# Substitutions in a minibinder for a Chryseobacterium protease

The target is a retropepsin-like aspartic protease from Chryseobacterium.

Target sequence: MKKILYSLFLCSIMIMNAQTKKFFAKGEVQLKHPVEKVNLRFDNNLPFVKVSIKGKTYNFLFDSGAPTVISSAIYDELKLKKKYKRFVGDSNNSKKQQIFTELPEMVIDQLIFKNIGAIVLDLDSAELSCLKVDGIIGANQMANLFWRVNYAENALEATSDLSFLI

Starting binder sequence: MEKIVVIFIIDGDRVTSILLDPNGNVIIRNALIDPEKSKNDVLKFLLSKGLIDYVTIEDGDKKIKYKAELIDDKVILKIVKIE

This is the structural model for those sequences.
């Protein structure tokens, strides 16, 4: 079930045109130390992380196979701005509006992300409700950092410079 | 002299770098822009440290093992095996 849902979700999100790719190439990350530790909670073998946005804390999934996603609830609650929209096909051959937004700041432990592009999705829909998350930290947001997996400590270790890990 | 296993996975205009050291540590980086520069920067660093001799690059159905060398500050890849 989860593998099928994850695969379908990835296919749906990873089909990107040039405009969408440029949108997701934005963003930056600031580290306070040469290597930053990100604490994870594994639940059903999925890596979850606490994310702070505009002073509120949310539960996100790490998924390097997807773009960054936020729930419609976050989008509405925080009054985020639509940066552009795209119409995409769904399984019923109808077109649905896909809203893209930009988060000025997202904080994960000591990592500070700036100007992160995100897709706005209704994560409470029947197909996505099993994730029970407020969003996804995706490939665009994880980009350009080296991430070392530390399963013993339930953590990821992030750095911009490979020499701090090797 | 212990060596690192290095694999690059190319998927369109993105490159995933996977490094496996002899102790089993896994390091991953996803590069969404400038994938050739991203790959070459990793290779130059590792070659300058004497940490690799070979690299595997996967691009779609193609999986090729290369001998990697650093010559005049440039990464040179020579095919060793096509899978």
């Amino acid at each position: 079930m989860k593998k099928i849902l994850y695969s379908l979700f990835l296919c749906s999100i990873m089909i990107m045109n040039a405009q969408t790719k440029k949108f997701f190439a934005k963003g930056e990350v600031q580290l306070k130390h040469p290597v930053e530790k990100v604490n994870l909670r594994f639940d059903n073998n999925l890596p979850f992380v606490k994310v702070s946005i505009k002073g509120k804390t949310y539960n996100f999934l790490f998924d390097s196979g997807a773009p960054t996603v936020i729930s419609s609830a976050i989008y509405d609650e925080l009054k985020l701005k639509k940066k552009y929209k795209r119409f995409v096909g769904d399984s019923n051959n109808s077109k649905k509006q896909q809203i893209f937004t930009e988060l000025p700041e997202m904080v994960i432990d000591q990592l500070i992300f700036k100007n992160i592009g995100a897709i706005v999705l209704d994560l409470d829909s029947a197909e996505l409700s099993c994730l029970k998350v407020d969003g996804i930290i995706g490939a665009n947001q994880m980009a350009n950092l080296f991430w070392r997996v530390n399963y013993a400590e339930n953590a990821l270790e992030a750095t911009s410079d490979l020499s701090f890990l090797i | 002299m212990e060596k690192i296993v290095v694999i690059f996975i190319i998927d369109g205009d993105r490159v995933t770098s996977i490094l496996l050291d002899p102790n089993g540590n896994v390091i991953i980086r996803n590069a969404l822009i400038d994938p050739e520069k991203s790959k070459n920067d990793v290779l130059k660093f590792l070659l300058s440290k004497g940490l690799i001799d070979y690299v595997t690059i996967e691009d779609g159905d193609k999986k090729i093992k290369y001998k990697a060398e650093l010559i005049d500050d440039k990464v040179i890849l020579k095919i060793v095996k096509i899978e």

All structures and binding effects here are model predictions, and experiments might show something different.

## 1. D13R, R29Q, N30S and L51N

The starting design was the first parent, the best design so far. Its R29 packed against target N144, L145 and F146, its N30 shared a backbone hydrogen bond with N144, and its D13 and L51 grazed target K21 and I166, respectively.

Carrying all four substitutions, the binder was predicted to interact far more weakly than the parent. No reliable pose emerged, leaving the cause unknown, and the variant was dropped.

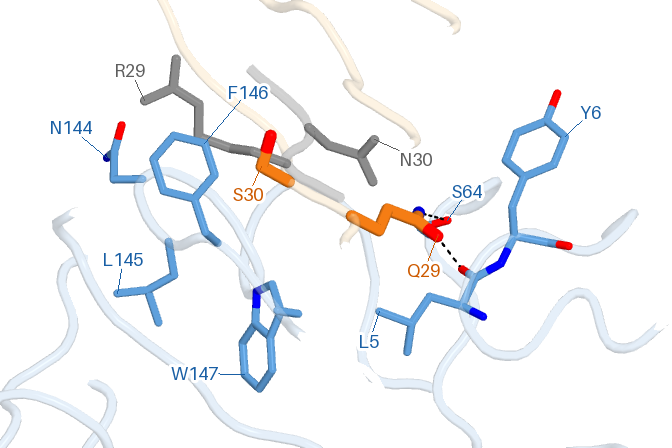
R29Q and N30S near target N144, L145 and F146, with old side chains gray, new ones orange and target residues blue. Throughout, dashed lines are the polar contacts of just the one model drawn; the text counts only contacts that most of the models share.

## 2. R29H

This variant changed only R29, which lay in the binder's third strand against target N144, L145 and F146.

R29H yielded a binder predicted to grip about as firmly as the parent. Histidine kept the same contacts, suggesting that packing here did not require arginine's length or charge. The parent stayed.

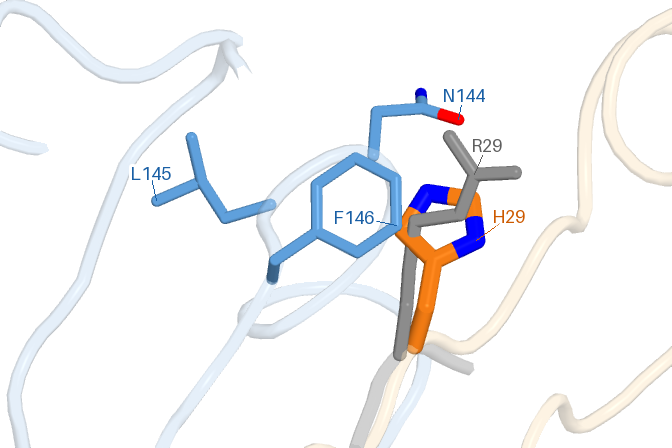
R29H with target N144, L145 and F146.

## 3. V26I, R29H, V42T and F45V

Binder V26 made a backbone hydrogen bond with target V149, and R29 lay against N144 to F146. From the binder's first helix, V42 packed on target F146, and F45 on L162 and S163.

The predicted effect was reduced engagement, so the parent stayed. I26 kept the backbone bond, but T42 and V45 only brushed the target, and binder N30 lost its bond to N144. Poorer hydrophobic packing from the helix may have been responsible, though neither helix substitution was tested alone.

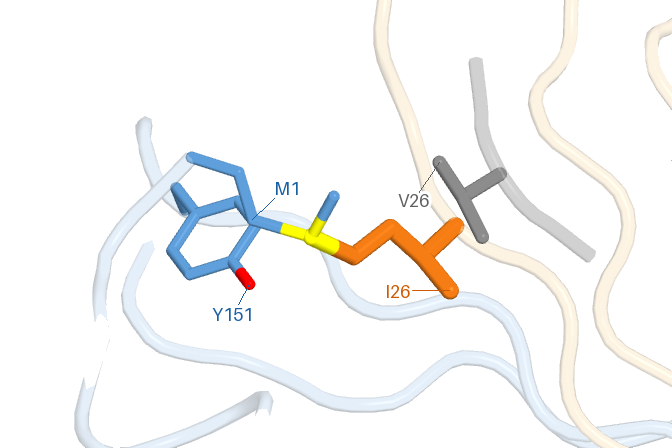
V26I with target M1 and Y151.

## 4. I27L

Binder I27, in the third strand, nestled among target F146, R148, L162, L165 and I166.

I read the prediction for I27L as a large loss for binding. The variant had no dependable pose and was discarded. Leucine matches isoleucine in size but branches farther from the backbone, so this mostly hydrophobic pocket may be selective for shape.

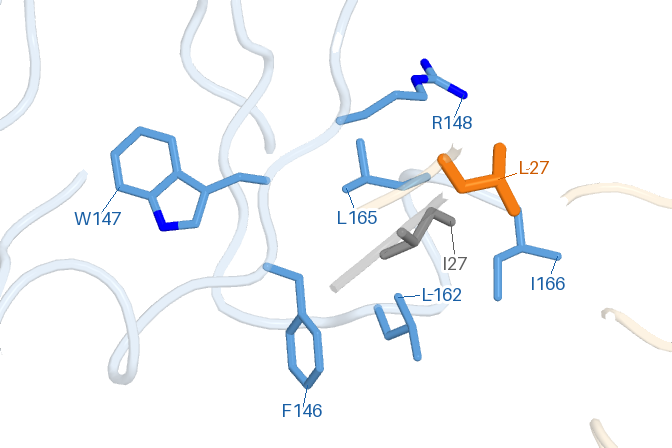
I27L among target F146, R148, L162, L165 and I166.

## 5. V26I

Here V26I was tested alone, at the strand position whose backbone bonded to target V149.

The variant was classed as affinity-enhancing in the predictions and became the parent. I26 kept the bond and also packed against the target's I4, so the extra carbon probably supplied useful contact. A favorable substitution had evidently been masked by its companions in variant 3.

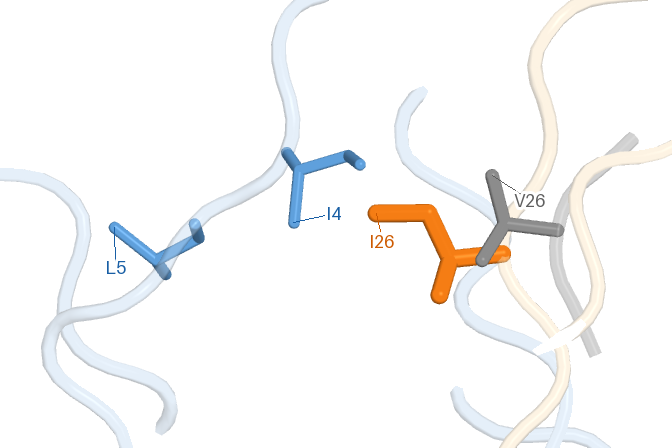
V26I beside target I4 and L5.

## 6. I27V

This substitution shortened binder I27, which sat against target F146, R148, L162, L165 and I166.

With I27V, the modelled interaction was far weaker than the parent's, and the variant was dropped. Valine no longer reached L162 or I166, and binder L32 lost a backbone hydrogen bond to target N144. Taken with I27L, this suggested that the pocket needed both isoleucine's branching and its length.

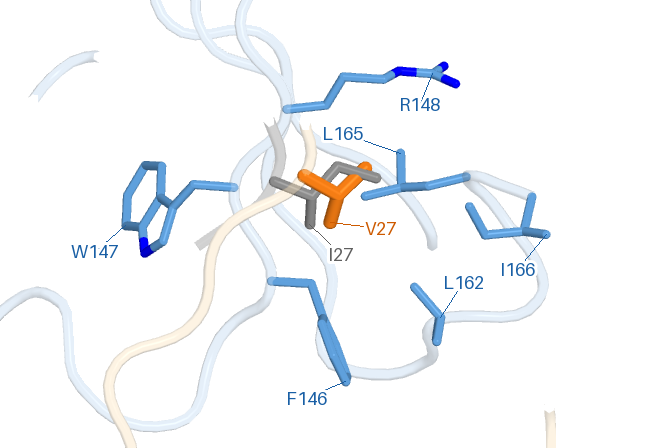
I27V among target F146, R148, L162, L165 and I166.

## 7. D13N, I26L, A31V and L32F

Binder D13 and A31 lightly touched target K21 and N144, respectively. I26 contacted target I4 and V149, while loop residue L32 packed on A143 and bonded through its backbone to N144.

These substitutions yielded a binder expected to grip far less firmly, and the parent stayed. Crowding by the larger side chains at 31 and 32 was conceivable, but without a credible pose the cause remained open.

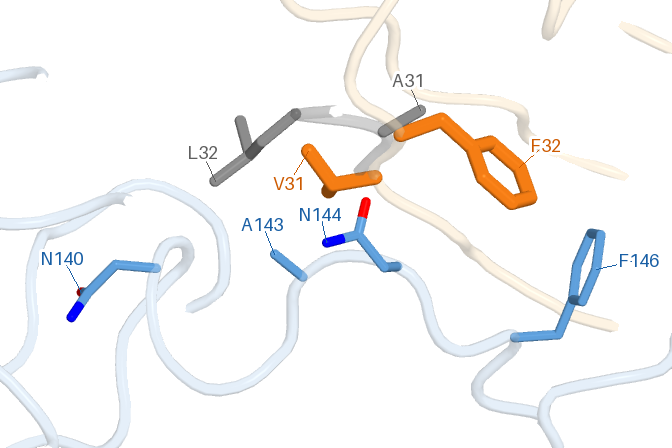
L32F and A31V near target N140, A143, N144 and F146, with the variant laid onto the parent's pose.

## 8. L20E, R29H, N30V and L51S

Binder L20, in the second strand, had no lasting target contact. R29 lay against target N144 to F146, N30 made a backbone bond with N144, and L51 grazed I166.

Predicted engagement improved, and this variant became the parent. E20 lightly touched target K2, H29 packed on L145 and F146, V30 brushed the area around A139 and A143, and S51 still grazed I166. Both residues 30 and 32 lost their backbone bonds to N144. These contacts did not readily explain the gain, and no single substitution could be credited.

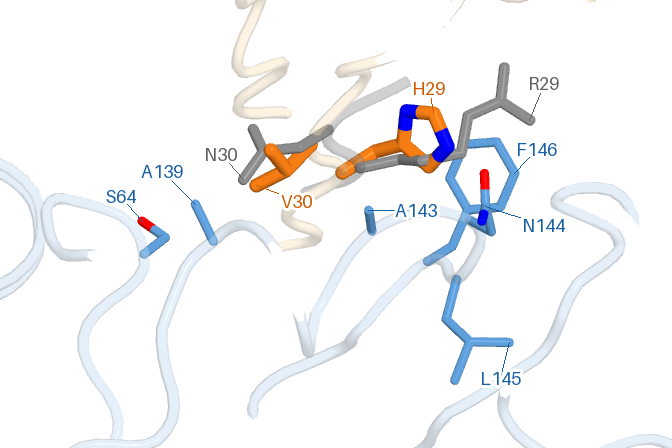
R29H and N30V with target S64, A139, A143, N144, L145 and F146.

## 9. I9P

Binder I9, in the first strand, made only slight contact with target Y6.

As I see it, I9P was a major predicted loss, and the parent stayed. Proline still grazed Y6, but contacts shifted elsewhere: binder V30 regained the backbone bond to target N144, while D13 lost a salt bridge to target K21 and I27 lost I166. Proline lacks an amide hydrogen and restricts the backbone, so it may have distorted the binder's sheet.

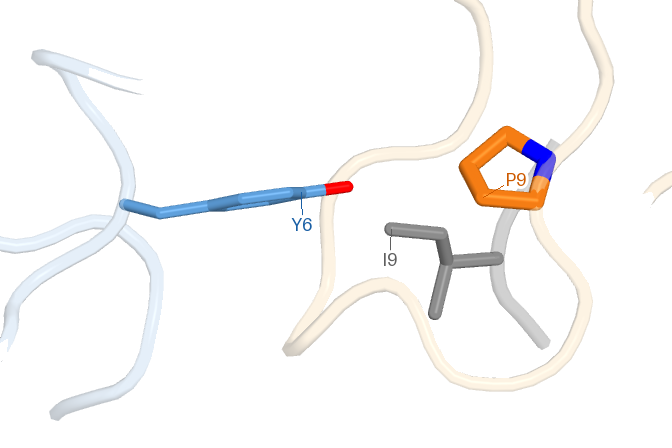
I9P beside target Y6.

## 10. E20S, I28K, L46F and E58D

Binder I28 shared a backbone hydrogen bond with target W147, and helix residue L46 packed on I166. E20 and E58 skimmed target K2 and Y6, respectively.

The predictions marked this variant as strongly affinity-lowering, and it was discarded. No trustworthy pose was found. Placing lysine's charge amid the paired strands could have been costly, but the other substitutions could not be excluded.

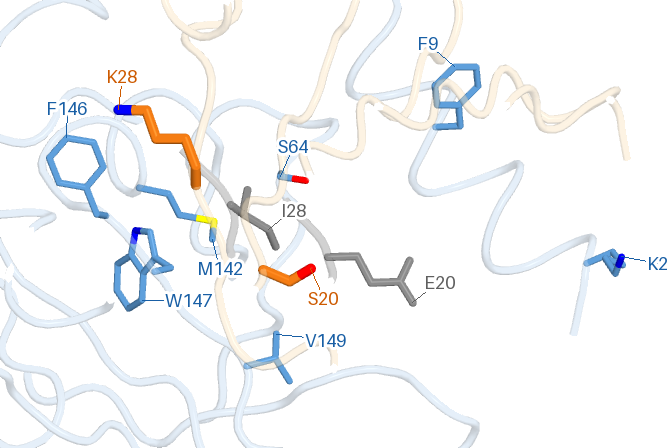
I28K and E20S with target K2, F9, M142, F146, W147 and V149.

## 11. D21E

Binder D21, in the second strand, had no consistent contact with the target.

Carrying D21E, the binder formed a stronger predicted interaction and became the parent. Glutamate made a salt bridge with target R148, and binder N25 and I26 gained packing on V149. The longer side chain apparently reached a partner that aspartate could not, although the benefit may also have come from the neighboring packing.

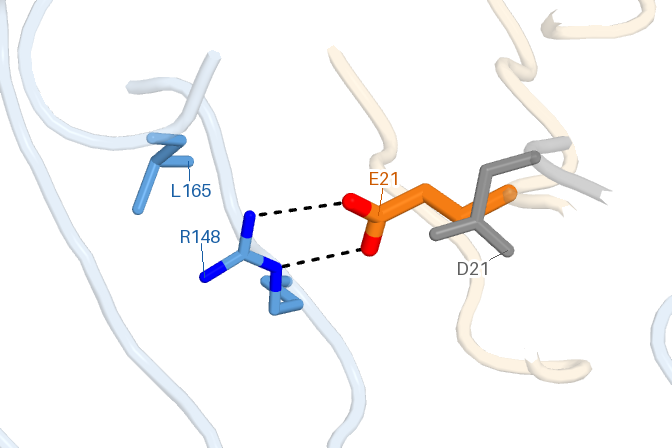
D21E with target R148 and L165.

## 12. T16I, N25D, H29L and L32S

Binder N25 packed along target R148, V149 and N150 and hydrogen-bonded to the Y151 backbone. T16 grazed target S64, H29 rested on F146, and L32 packed on N140 and A143.

The set yielded a much looser predicted grip, so the parent stayed. L29 packed on N144 to F146, but I16 lost contact, D25 and S32 kept only glancing contacts, and I26 lost its packing on V149. Loosening at both ends of the third strand was a plausible cause, though no substitution was isolated.

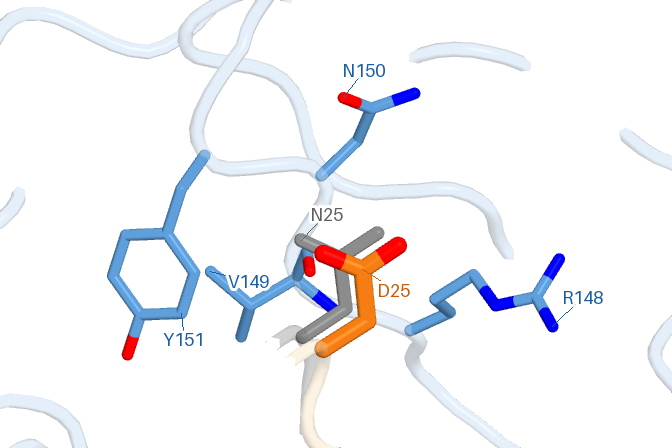
N25D beside target R148, V149, N150 and Y151.

## 13. E21L

This substitution replaced binder E21, the salt-bridge partner of target R148, with an uncharged residue.

Computed engagement was comparable to that of the parent, which was retained. Leucine only brushed R148, and binder N25 lost its packing there. The salt bridge thus seemed dispensable, and charge alone was unlikely to explain the benefit of D21E.

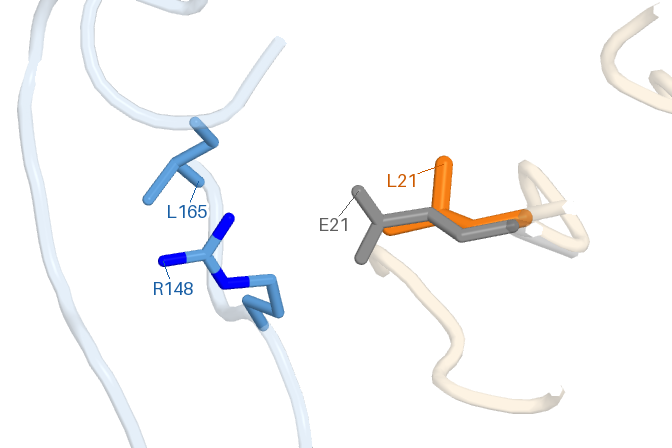
E21L with target R148 and L165.

## 14. F45M

Binder F45, in the first helix, packed on target L162, S163 and I166.

To my eye, F45M was a non-event for predicted binding, and the parent stayed. Methionine covered the same residues, while target I166 lost contact with binder I4 and I27 and gained it with K49. A large hydrophobic side chain seemed sufficient here, even without an aromatic ring.

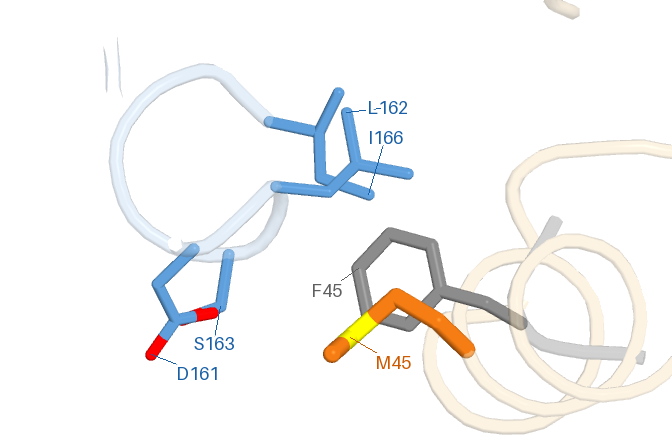
F45M with target D161, L162, S163 and I166.

## 15. E21K

This substitution reversed the charge of binder E21, which paired with target R148.

The variant was predicted to be affinity-lowering and was dropped. The lysine hydrogen-bonded to the backbone of target L165 but sat close to the positive R148, and binder N25 lost its hold on V149 and Y151. Since neutral leucine had been tolerated, charge repulsion was a likelier cause than the missing salt bridge.

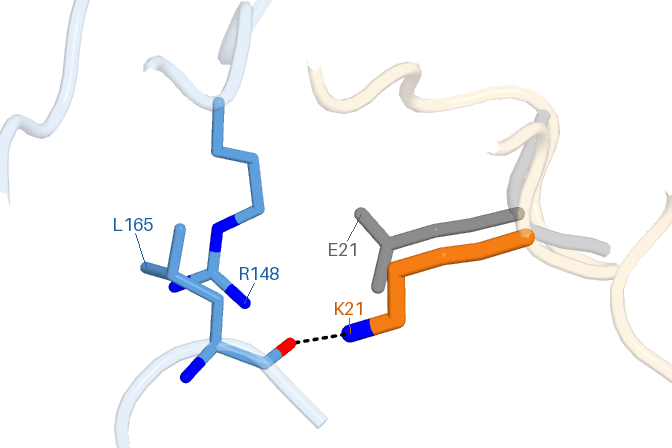
E21K with target R148 and L165.

## 16. I26N

Binder I26 packed on target K2 and V149 and shared a backbone hydrogen bond with V149.

With I26N, the modelled interaction roughly matched that of the parent, which stayed. Asparagine kept the backbone bond and traded the packing for a hydrogen bond to target Y151. Either kind of side-chain contact could apparently serve here.

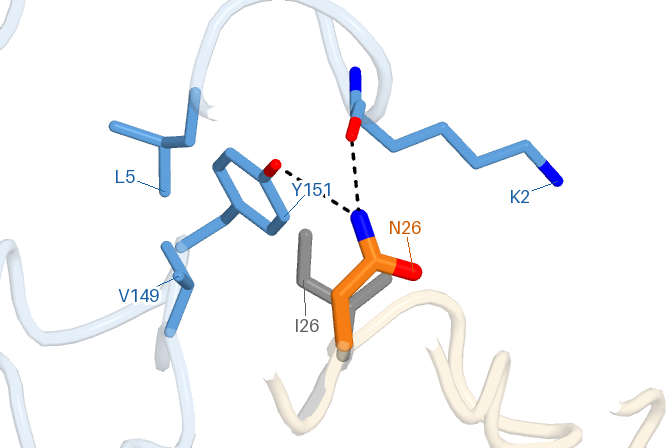
I26N with target K2, L5, V149 and Y151.

## 17. N25S

Binder N25 lay along target R148, V149 and N150 and bonded to the Y151 backbone.

N25S yielded a binder predicted to grip about as firmly, so the parent was kept. Serine retained only the R148 contact, and binder I26 shifted its packing from V149 to Y151. Asparagine's additional contacts therefore seemed unnecessary, or were offset by that shift.

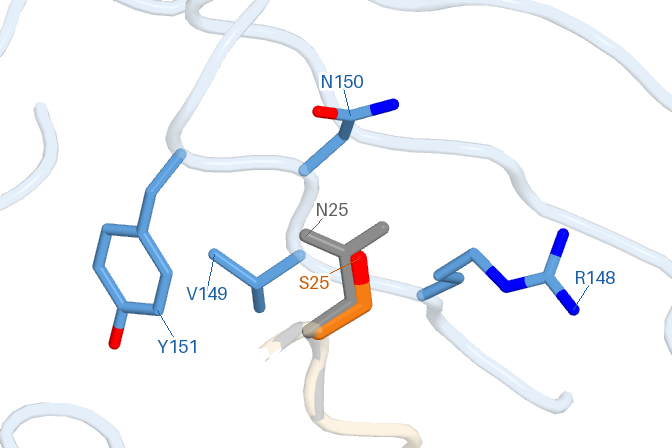
N25S beside target R148, V149, N150 and Y151.

## The best design

Variant 11 was the best overall, carrying L20E, D21E, V26I, R29H, N30V and L51S. It was predicted to bind far better than the starting design, with a confidently modelled interface.

Final binder sequence: MEKIVVIFIIDGDRVTSILEEPNGNIIIHVALIDPEKSKNDVLKFLLSKGSIDYVTIEDGDKKIKYKAELIDDKVILKIVKIE

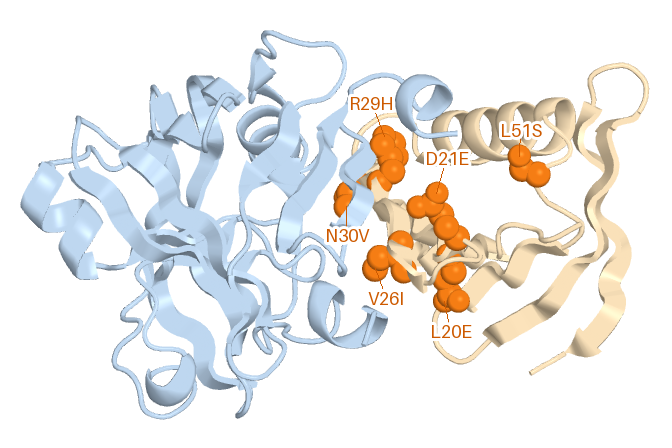
The final complex, with the target pale blue, the binder pale orange and side chains that differ from the start shown as orange spheres.

## What this target wants from a binder

The predictions favor a binder strand paired with the target's F146 to N150 strand, through backbone hydrogen bonds from binder 26 to V149 and from 28 to W147. Position 27 appears to need isoleucine to fill the pocket formed by target F146, R148, L162, L165 and I166. Hydrophobic binder residues surround it: L19 on L162, V42 on F146, and phenylalanine or methionine at 45 on L162, S163 and I166. Farther along, binder L32 covers target N140 and A143.

Other binder positions allow more choice. The predictions favor isoleucine or asparagine over valine at 26, and glutamate or leucine at 21. They accept arginine or histidine at 29, and asparagine or serine at 25.

They argue against leucine or valine at 27, a positive charge at 21 facing target R148, and proline at 9 in the first strand. Shrinking the side chain at 32 or 45 and placing lysine at 28 also look risky, although those substitutions were tested only in combinations.